Client: What does the starting design look like, and how does it sit on its target?

Consultant: The target is a PAS fold-4 domain-containing protein from Alphaproteobacteria, possibly just one domain of it. The binder is a nanobody, and both chains are numbered sequentially, without an antibody numbering scheme. All structures and outcomes here are computed, and none is measured.

Client: The target sequence is: MRHPKLKALYGLWLRLCAGGSFPALDGMSPADLRPWLDNMAILGLDETGGYVYRYYSPAYASAFGGDLTGCTLARIAADRAAVLAAEYDAVRADRLPVSRVYTAMFDGEQQTWERLVLPFFDLDGEVSKLLVAAYRVDA

The starting nanobody is: QVQLQESGGGLVQAGGSLRLSCAASGSISPRAIVGWYRQAPGKQREFVAISHLDESVYAGSVKGRFTISRDNAKNTVYLQMNSLEPEDTAVYYCNVMQGRGNYWGQGTQVTVSA

A model of the two together, with the target as the first chain:
């Protein structure tokens, strides 16, 4: 993991594992997440087990064509939505953070980004939310 | 299903070093969250170091002095403790979190004399 903001966020997640417990998002204050609020989204699950954005940062809304808060992955192009859903499914099954460096074309420019996906757990020990943070690393 | 056994504790003078080992009876996934915790008499168990993949987090009081590591081939987690202080005196516990499992060792005593 390369980006300093993502290293710090990952470190926060690991520290929440202190005491040998899997992290819950409900135990965090908004101030704990303030350094990352402009570069993150939070996904929850709907009644069918599908992913729903519970928080979508203003910078993502500006960069990716609108605020997806309250929306499912259906608002995203089908091939991209399938890739994201598969990654989120893998994080839920593994119950562990993943990060990925990827290079793609955005607005005619080749850009390299780093994405971190963090699982958070409910009282029954199931992954109930995913925190997704992404930062550009080739600037 | 994973049983953990710590070793390498003992009595050491202030400024000295120790290396704690944590051997597992079952396989530790390379993706497992591994950690070291400590408990001094009359205190709550406190976080010392946690590691996942290539990322590690340390308690402020041990950062720069302690290093967590693992040897996946030997199924063992380590804590290298340098520049030991009397305040580091505690029972040290190994922790492994993988899948739904949360496994703890029985502890090893570290005593740092002035």
């Amino acid at each position: 993991m390369r980006h300093p903001k993502l290293k710090a966020l990952y470190g926060l997640w690991l520290r929440l594992c202190a005491g040998g417990s899997f992290p819950a998002l409900d135990g965090m204050s908004p101030a704990d997440l303030r350094p990352w609020l402009d570069n993150m989204a939070i996904l929850g699950l709907d009644e069918t087990g599908g992913y729903v954005y519970r928080y979508y940062s203003p910078a993502y809304a500006s960069a990716f064509g609108g605020d997806l808060t309250g929306c499912t992955l259906a608002r995203i192009a089908a091939d991209r939505a399938a890739v994201l859903a598969a990654e989120y499914d893998a994080v839920r099954a593994d119950r562990l953070p993943v990060s990925r460096v990827y290079t793609a074309m955005f607005d005619g420019e080749q850009q390299t980004w780093e994405r971190l996906v963090l699982p958070f757990f409910d009282l029954d020990g199931e992954v109930s939310k995913l925190l997704v943070a992404a930062y550009r690393v080739d600037a | 299903q994973v049983q953990l056994q710590e070793s390498g504790g003992g009595l050491v003078q202030a400024g000295g070093s120790l290396r704690l080992s944590c051997a597992a009876s079952g396989s530790i996934s390379p993706r497992a969250i591994v950690g070291w915790y400590r408990q001094a008499p009359g205190k709550q168990r406190e976080f010392v170091a946690i590691s996942h993949l290539d990322e590690s987090v340390y308690a402020g009081s041990v950062k720069g002095r302690f290093t967590i590591s693992r040897d996946n081939a030997k199924n063992t987690v380590y804590l290298q403790m340098n520049s030991l202080e009397p305040e580091d005196t505690a029972v040290y516990y190994c922790n492994v979190m993988q899948g739904r499992g949360n496994y703890w060792g029985q502890g090893t005593q570290v005593t740092v004399s002035a």

Consultant: The binder's CDR2 lies along a target helix, covering Tyr10, Gly11, Leu14, Arg15, Cys17 and Ala18, with help from framework residues Tyr37 and Phe47. In CDR1, Ile33 rests on the target's Trp13 and Leu96. CDR3 reaches target loops at Gly20 to Phe22, Arg95 and Glu126. This design is our initial reference, and any design that beats the reference replaces it.

Client: Take Asn95Arg in CDR3. The binder's asparagine only grazes the target's Gly20.

Consultant: Predicted affinity rises, and this becomes the reference. The arginine lies against Gly20 and hydrogen-bonds to the target backbone at Cys17 and Gly20. Its length probably lets it reach carbonyls exposed where the helix ends. Meanwhile, binder Tyr37 moves its hydrogen bonding from target Cys17 and Gly19 to Ala18, and binder Arg31 settles against target Leu96.

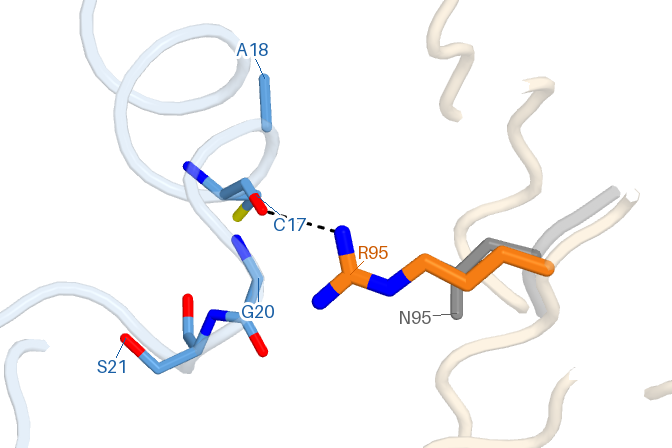
Asn95Arg, with the old side chain in gray, the new one in orange, and target Cys17, Ala18, Gly20 and Ser21 in blue. Dashes in these pictures mark polar contacts in a single prediction; only those that persist from model to model count as bonds in the text.

Client: What about Ile50Phe in CDR2? The isoleucine sits against the target's Leu14, Cys17 and Ala18.

Consultant: That design comes out far behind in the prediction. Phenylalanine keeps Cys17 and Ala18 but loses Leu14, and binder Arg31 leaves target Leu96. A rigid ring seems to fit this patch of helix poorly, even though it is hydrophobic.

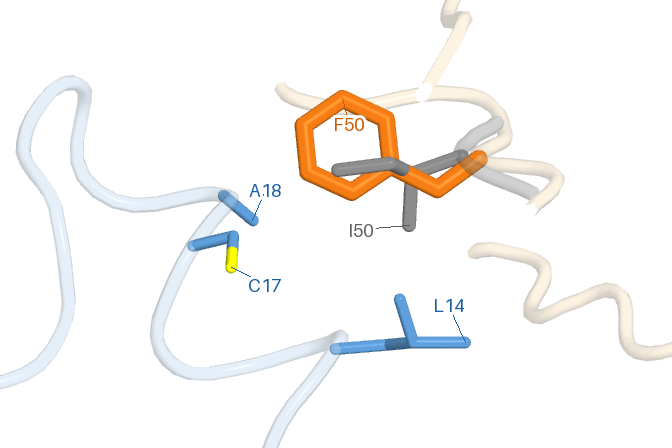
Ile50Phe beside target Leu14, Cys17 and Ala18.

Client: And Arg100Met in CDR3? This arginine forms a salt bridge with target Glu126, but also lies against the like-charged target Arg95.

Consultant: Predicted affinity falls. Methionine touches the target's Arg95 and Gly125 but cannot pair with Glu126. The salt bridge is apparently worth more than relief from the repulsion.

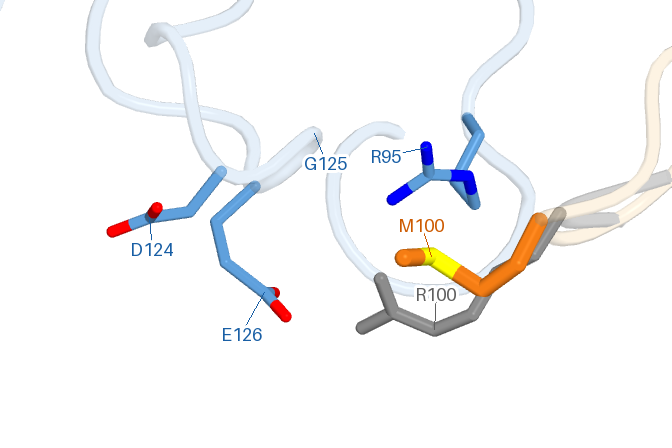
Arg100Met with target Arg95, Asp124, Gly125 and Glu126.

Client: In the reference, CDR3's Met97 contacts the target's Cys17 and Phe22. What does Met97Ile do?

Consultant: The prediction hardly moves, so methionine stays. Isoleucine holds Phe22 without reaching Cys17, and binder Asn102 loses its hydrogen bond to the target's Gly20 backbone. Hydrophobic contact with Phe22 may be the part that matters.

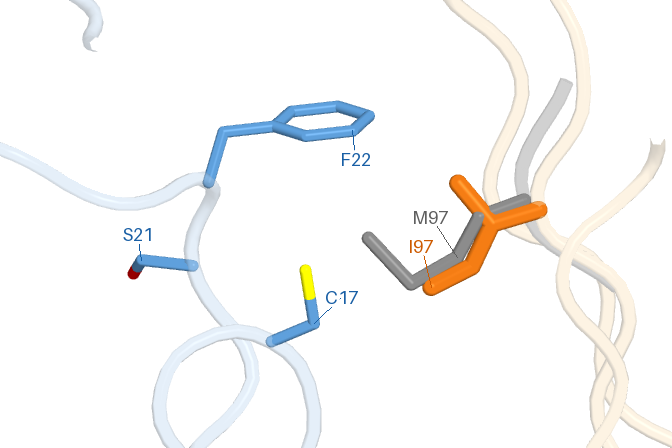
Met97Ile near target Cys17, Ser21 and Phe22.

Client: Suppose we combine Arg31Ile in CDR1 with Val57Tyr in CDR2. Arg31 leans on target Leu96, and Val57 on target Gly11, Leu14 and Arg15.

Consultant: Together they come out behind in the prediction. Ile31 still touches Leu96, but Tyr57 keeps only Arg15. Binder His52 also loses target Leu14, and binder Glu55 loses its salt bridge to target Lys7. Tyrosine may be too bulky to lie close over Gly11, though the blame could belong to either edit.

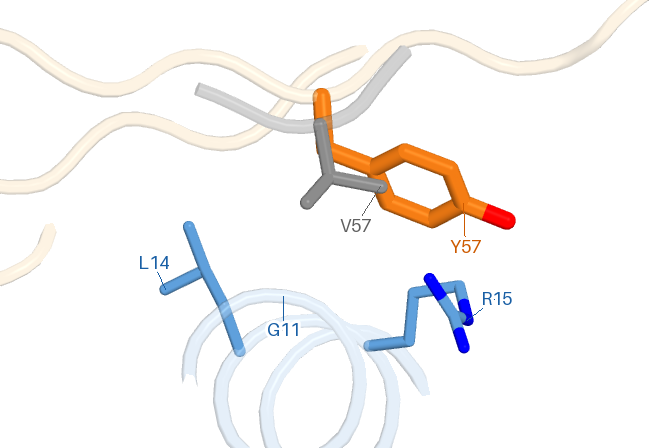
Val57Tyr with target Gly11, Leu14 and Arg15.

Client: How about Val57Glu alone, replacing that same valine against the helix?

Consultant: Predicted affinity is essentially unchanged, and valine remains. Glutamate preserves the contacts with the target's Gly11, Leu14 and Arg15 and adds a salt bridge to Arg15. The cost of taking water away from the charges may cancel what their pairing earns.

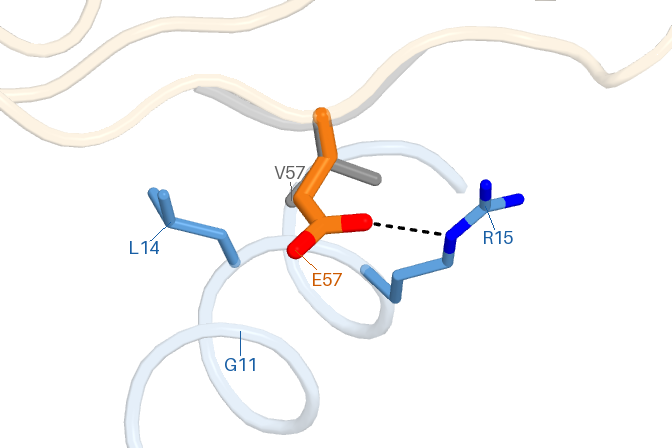
Val57Glu beside target Gly11, Leu14 and Arg15.

Client: CDR3's Gly99 makes a backbone hydrogen bond to the target's Arg95. What happens with Gly99Leu?

Consultant: It comes out behind the reference in the prediction. The hydrogen bond survives, but the leucine side chain finds no lasting contact, and binder Met97 slips off target Cys17. Glycine may allow a loop shape that leucine strains.

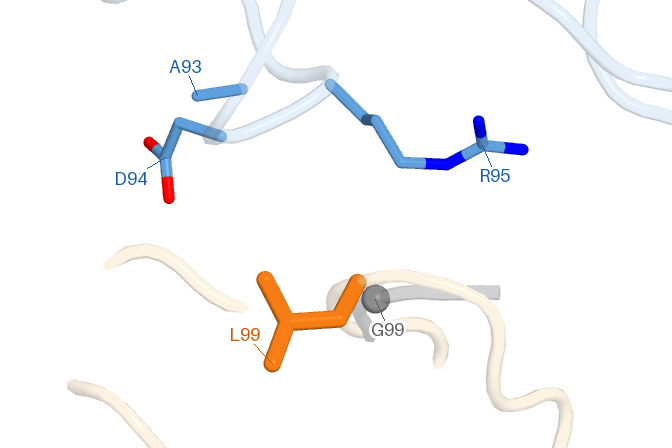
Gly99Leu near target Ala93, Asp94 and Arg95.

Client: Consider Leu53Asp with Glu55Ile, both in CDR2. Leu53 has no lasting contact with the target, while Glu55 pairs with target Lys7 and lies against Tyr10.

Consultant: This pair comes out ahead in the prediction, and both edits enter the reference. Ile55 gives up the salt bridge but covers the target's Tyr10 and Leu14, while Asp53 just brushes Tyr10. Better hydrophobic packing on the helix could explain it, as could replacing an unengaged leucine with a water-friendly residue. Their shares can't be separated.

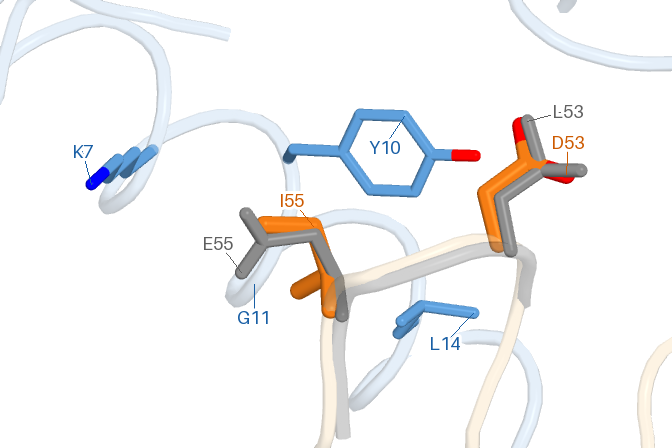
Glu55Ile and Leu53Asp with target Lys7, Tyr10, Gly11 and Leu14.

Client: Next door is His52Gln. The histidine hydrogen-bonds to target Tyr10 and nestles against Tyr10, Leu14 and Leu96.

Consultant: Predicted affinity rises, making this the reference. Glutamine lets go of Leu96 but keeps the rest, including the hydrogen bond. Binder Asp53 now also hydrogen-bonds to Tyr10, and binder Phe47 touches target Arg15. A flexible amide may let the loop settle around the tyrosine better than a ring does.

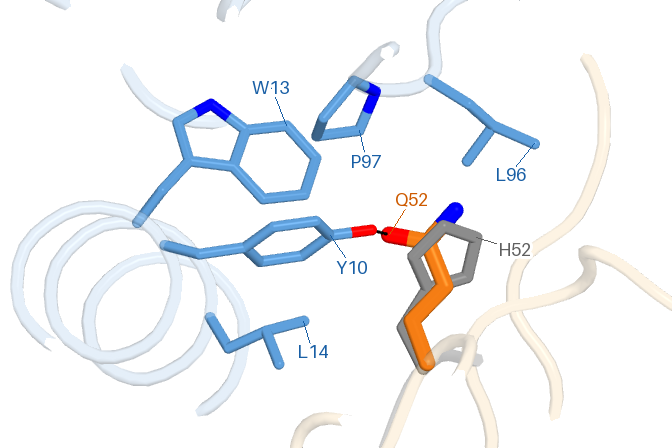
His52Gln among target Tyr10, Trp13, Leu14, Leu96 and Pro97.

Client: What about Arg31Tyr with Ile50Leu? By now Arg31 both touches target Leu96 and hydrogen-bonds to the Pro97 backbone. Ile50 still covers target Leu14, Cys17 and Ala18.

Consultant: Here predicted affinity falls. Leu50 keeps the isoleucine's contacts, but Tyr31 only skims Leu96 and makes no bond to Pro97. Binder Asp53 loses target Tyr10 and binder Phe47 loses target Arg15, although binder Tyr58 gains a backbone hydrogen bond to Arg15. The contacts cast suspicion on position 31, but this pair alone can't settle it.

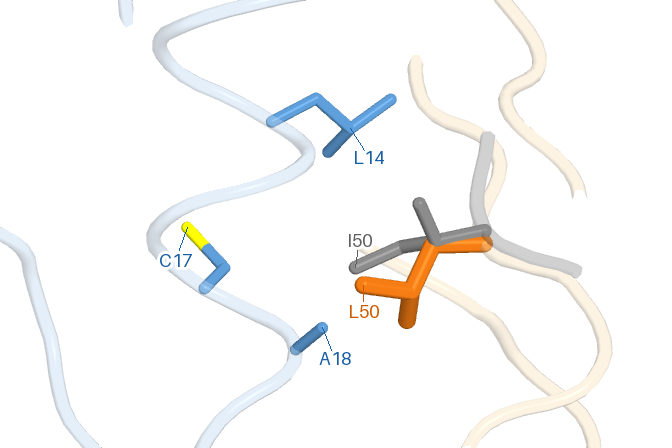
Ile50Leu against target Leu14, Cys17 and Ala18.

Client: And Arg31Tyr by itself, replacing the arginine at the target's Leu96 and Pro97?

Consultant: It too comes out behind in the prediction, so this edit is harmful on its own. Tyrosine again makes only glancing contact with Leu96. Binder Asp53, Phe47 and Ile55 lose target Tyr10, Arg15 and Lys7 respectively, while binder Asn102 bonds to the target's Gly20 backbone. Arginine's reach to Pro97 probably helps steady the wider interface.

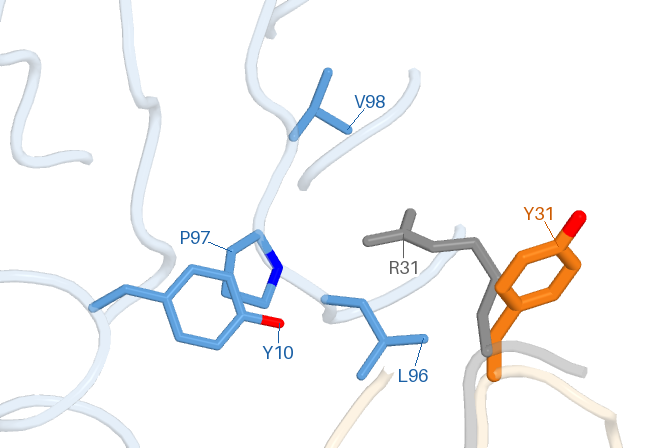
Arg31Tyr with target Tyr10, Leu96, Pro97 and Val98.

Client: Take Ile50Arg with Asp54Thr in CDR2. Ile50 occupies its hydrophobic patch on the helix, and Asp54 hydrogen-bonds to the backbone of the target's Met1.

Consultant: Predicted affinity falls sharply. The binder has no reliably modelled placement, so there are no new contacts to describe. Forcing a long, charged side chain against target Leu14, Cys17 and Ala18 is a plausible cause, but Asp54Thr may contribute.

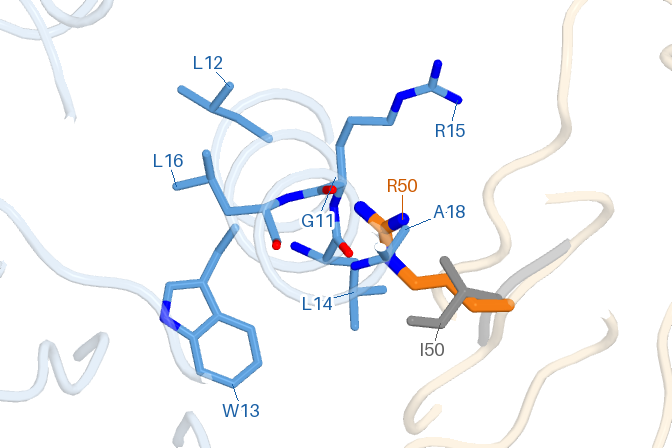
Ile50Arg, laid onto the earlier design's pose, with target residues including Gly11, Leu14, Arg15 and Ala18.

Client: What does Ile50Leu do alone on that patch of Leu14, Cys17 and Ala18?

Consultant: It finishes about level in the prediction, and isoleucine stays. Leucine covers the same target residues, although binder Phe47 loses target Arg15. A similarly sized aliphatic side chain seems acceptable, which points to Arg31Tyr as the trouble when the two are combined.

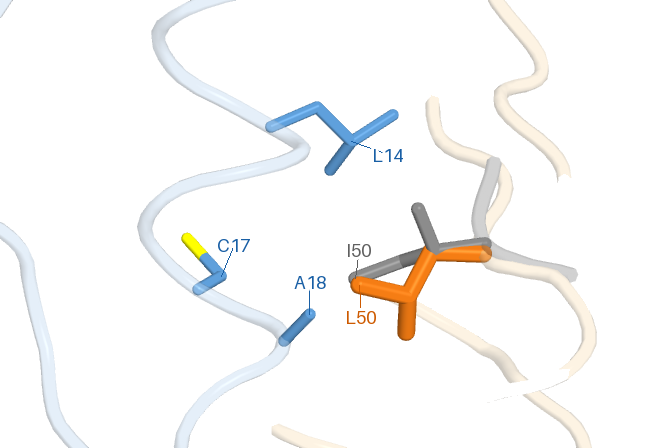
Ile50Leu beside target Leu14, Cys17 and Ala18.

Client: In CDR3, what about Arg95Thr with Met97Ala? The binder's Arg95 bonds to the target backbone at Cys17 and Gly20, and Met97 touches target Cys17 and Phe22.

Consultant: The design comes out well behind in the prediction. Neither new residue keeps a stable hold on the target. Binder Tyr37 shifts from target Ala18 to Gly19, binder Phe47 leaves Ala18, and binder Gly99 loses its bond to target Arg95. Both replacements look too short to bridge the gap, though neither can be singled out.

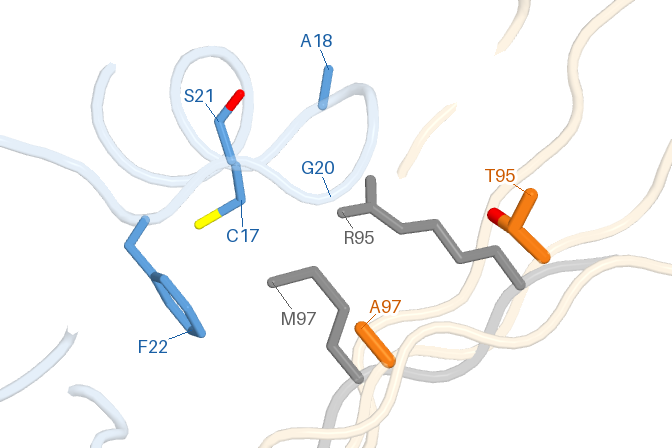
Arg95Thr and Met97Ala with target Cys17, Ala18, Gly20, Ser21 and Phe22.

Client: And Tyr58Gln in CDR2, where the tyrosine has no persistent contact with the target?

Consultant: Predicted affinity holds about steady, so the edit isn't kept. Glutamine grazes target Arg15, binder Phe47 loses that residue, and binder Arg100 gains a hydrogen bond to the target's Gly125 backbone. Position 58 is probably too peripheral to matter much.

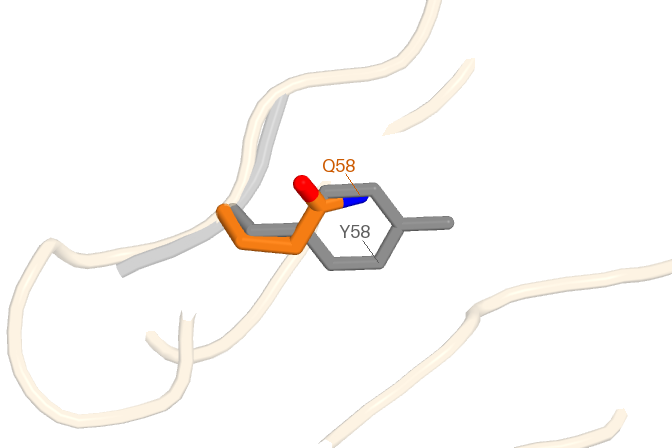
Tyr58Gln, with no target residue near enough to be drawn.

Client: Suppose Arg31Tyr accompanies Ile50Phe. Arg31 holds the target's Leu96 and Pro97, and Ile50 its Leu14, Cys17 and Ala18.

Consultant: Predicted affinity falls a long way. Tyr31 scarcely reaches Leu96, Phe50 misses Leu14, and binder Asp53 and Phe47 lose target Tyr10 and Arg15. Binder Tyr58 gains a backbone hydrogen bond to Arg15, evidently too little to compensate. Each edit also does poorly alone, so both probably contribute.

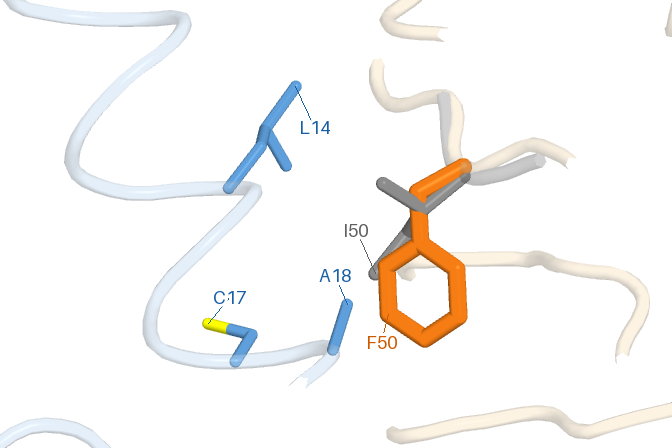
Ile50Phe with target Leu14, Cys17 and Ala18.

Client: Which design is best overall?

Consultant: The one carrying Asn95Arg, Leu53Asp, Glu55Ile and His52Gln. It comes out far ahead of the start in the prediction, with a confidently modelled interface.

Its sequence is: QVQLQESGGGLVQAGGSLRLSCAASGSISPRAIVGWYRQAPGKQREFVAISQDDISVYAGSVKGRFTISRDNAKNTVYLQMNSLEPEDTAVYYCRVMQGRGNYWGQGTQVTVSA

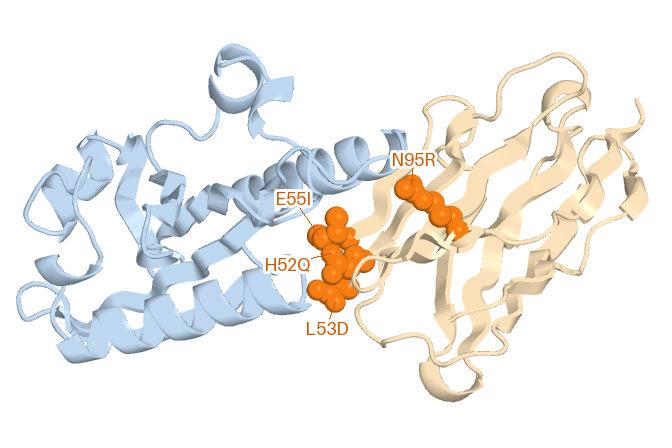
The whole final complex, with the target in pale blue, the binder in pale orange, and side chains that differ from the start as orange spheres.

Client: So what does this target want from a binder?

Consultant: The predictions favor compact aliphatic side chains along its helix: isoleucine or leucine at binder position 50, over target Leu14, Cys17 and Ala18, flanked by the binder's Ile33 and Ile55. Around target Tyr10 they favor hydrogen-bonding partners, the binder's Gln52 and Asp53, though Asp53 and Ile55 are supported only as a pair.

They also favor arginine at binder positions 95, 31 and 100, reaching respectively the backbone at the helix end, the Pro97 backbone and Glu126. Binder position 97 suits methionine or isoleucine against target Phe22, and 99 suits glycine. Glutamate at 57 and glutamine at 58 are tolerated without predicted gain.

In the binder, they argue against phenylalanine and probably arginine at 50, tyrosine at 31 and possibly 57, leucine at 99, methionine at 100, and shortening 95 and 97 together.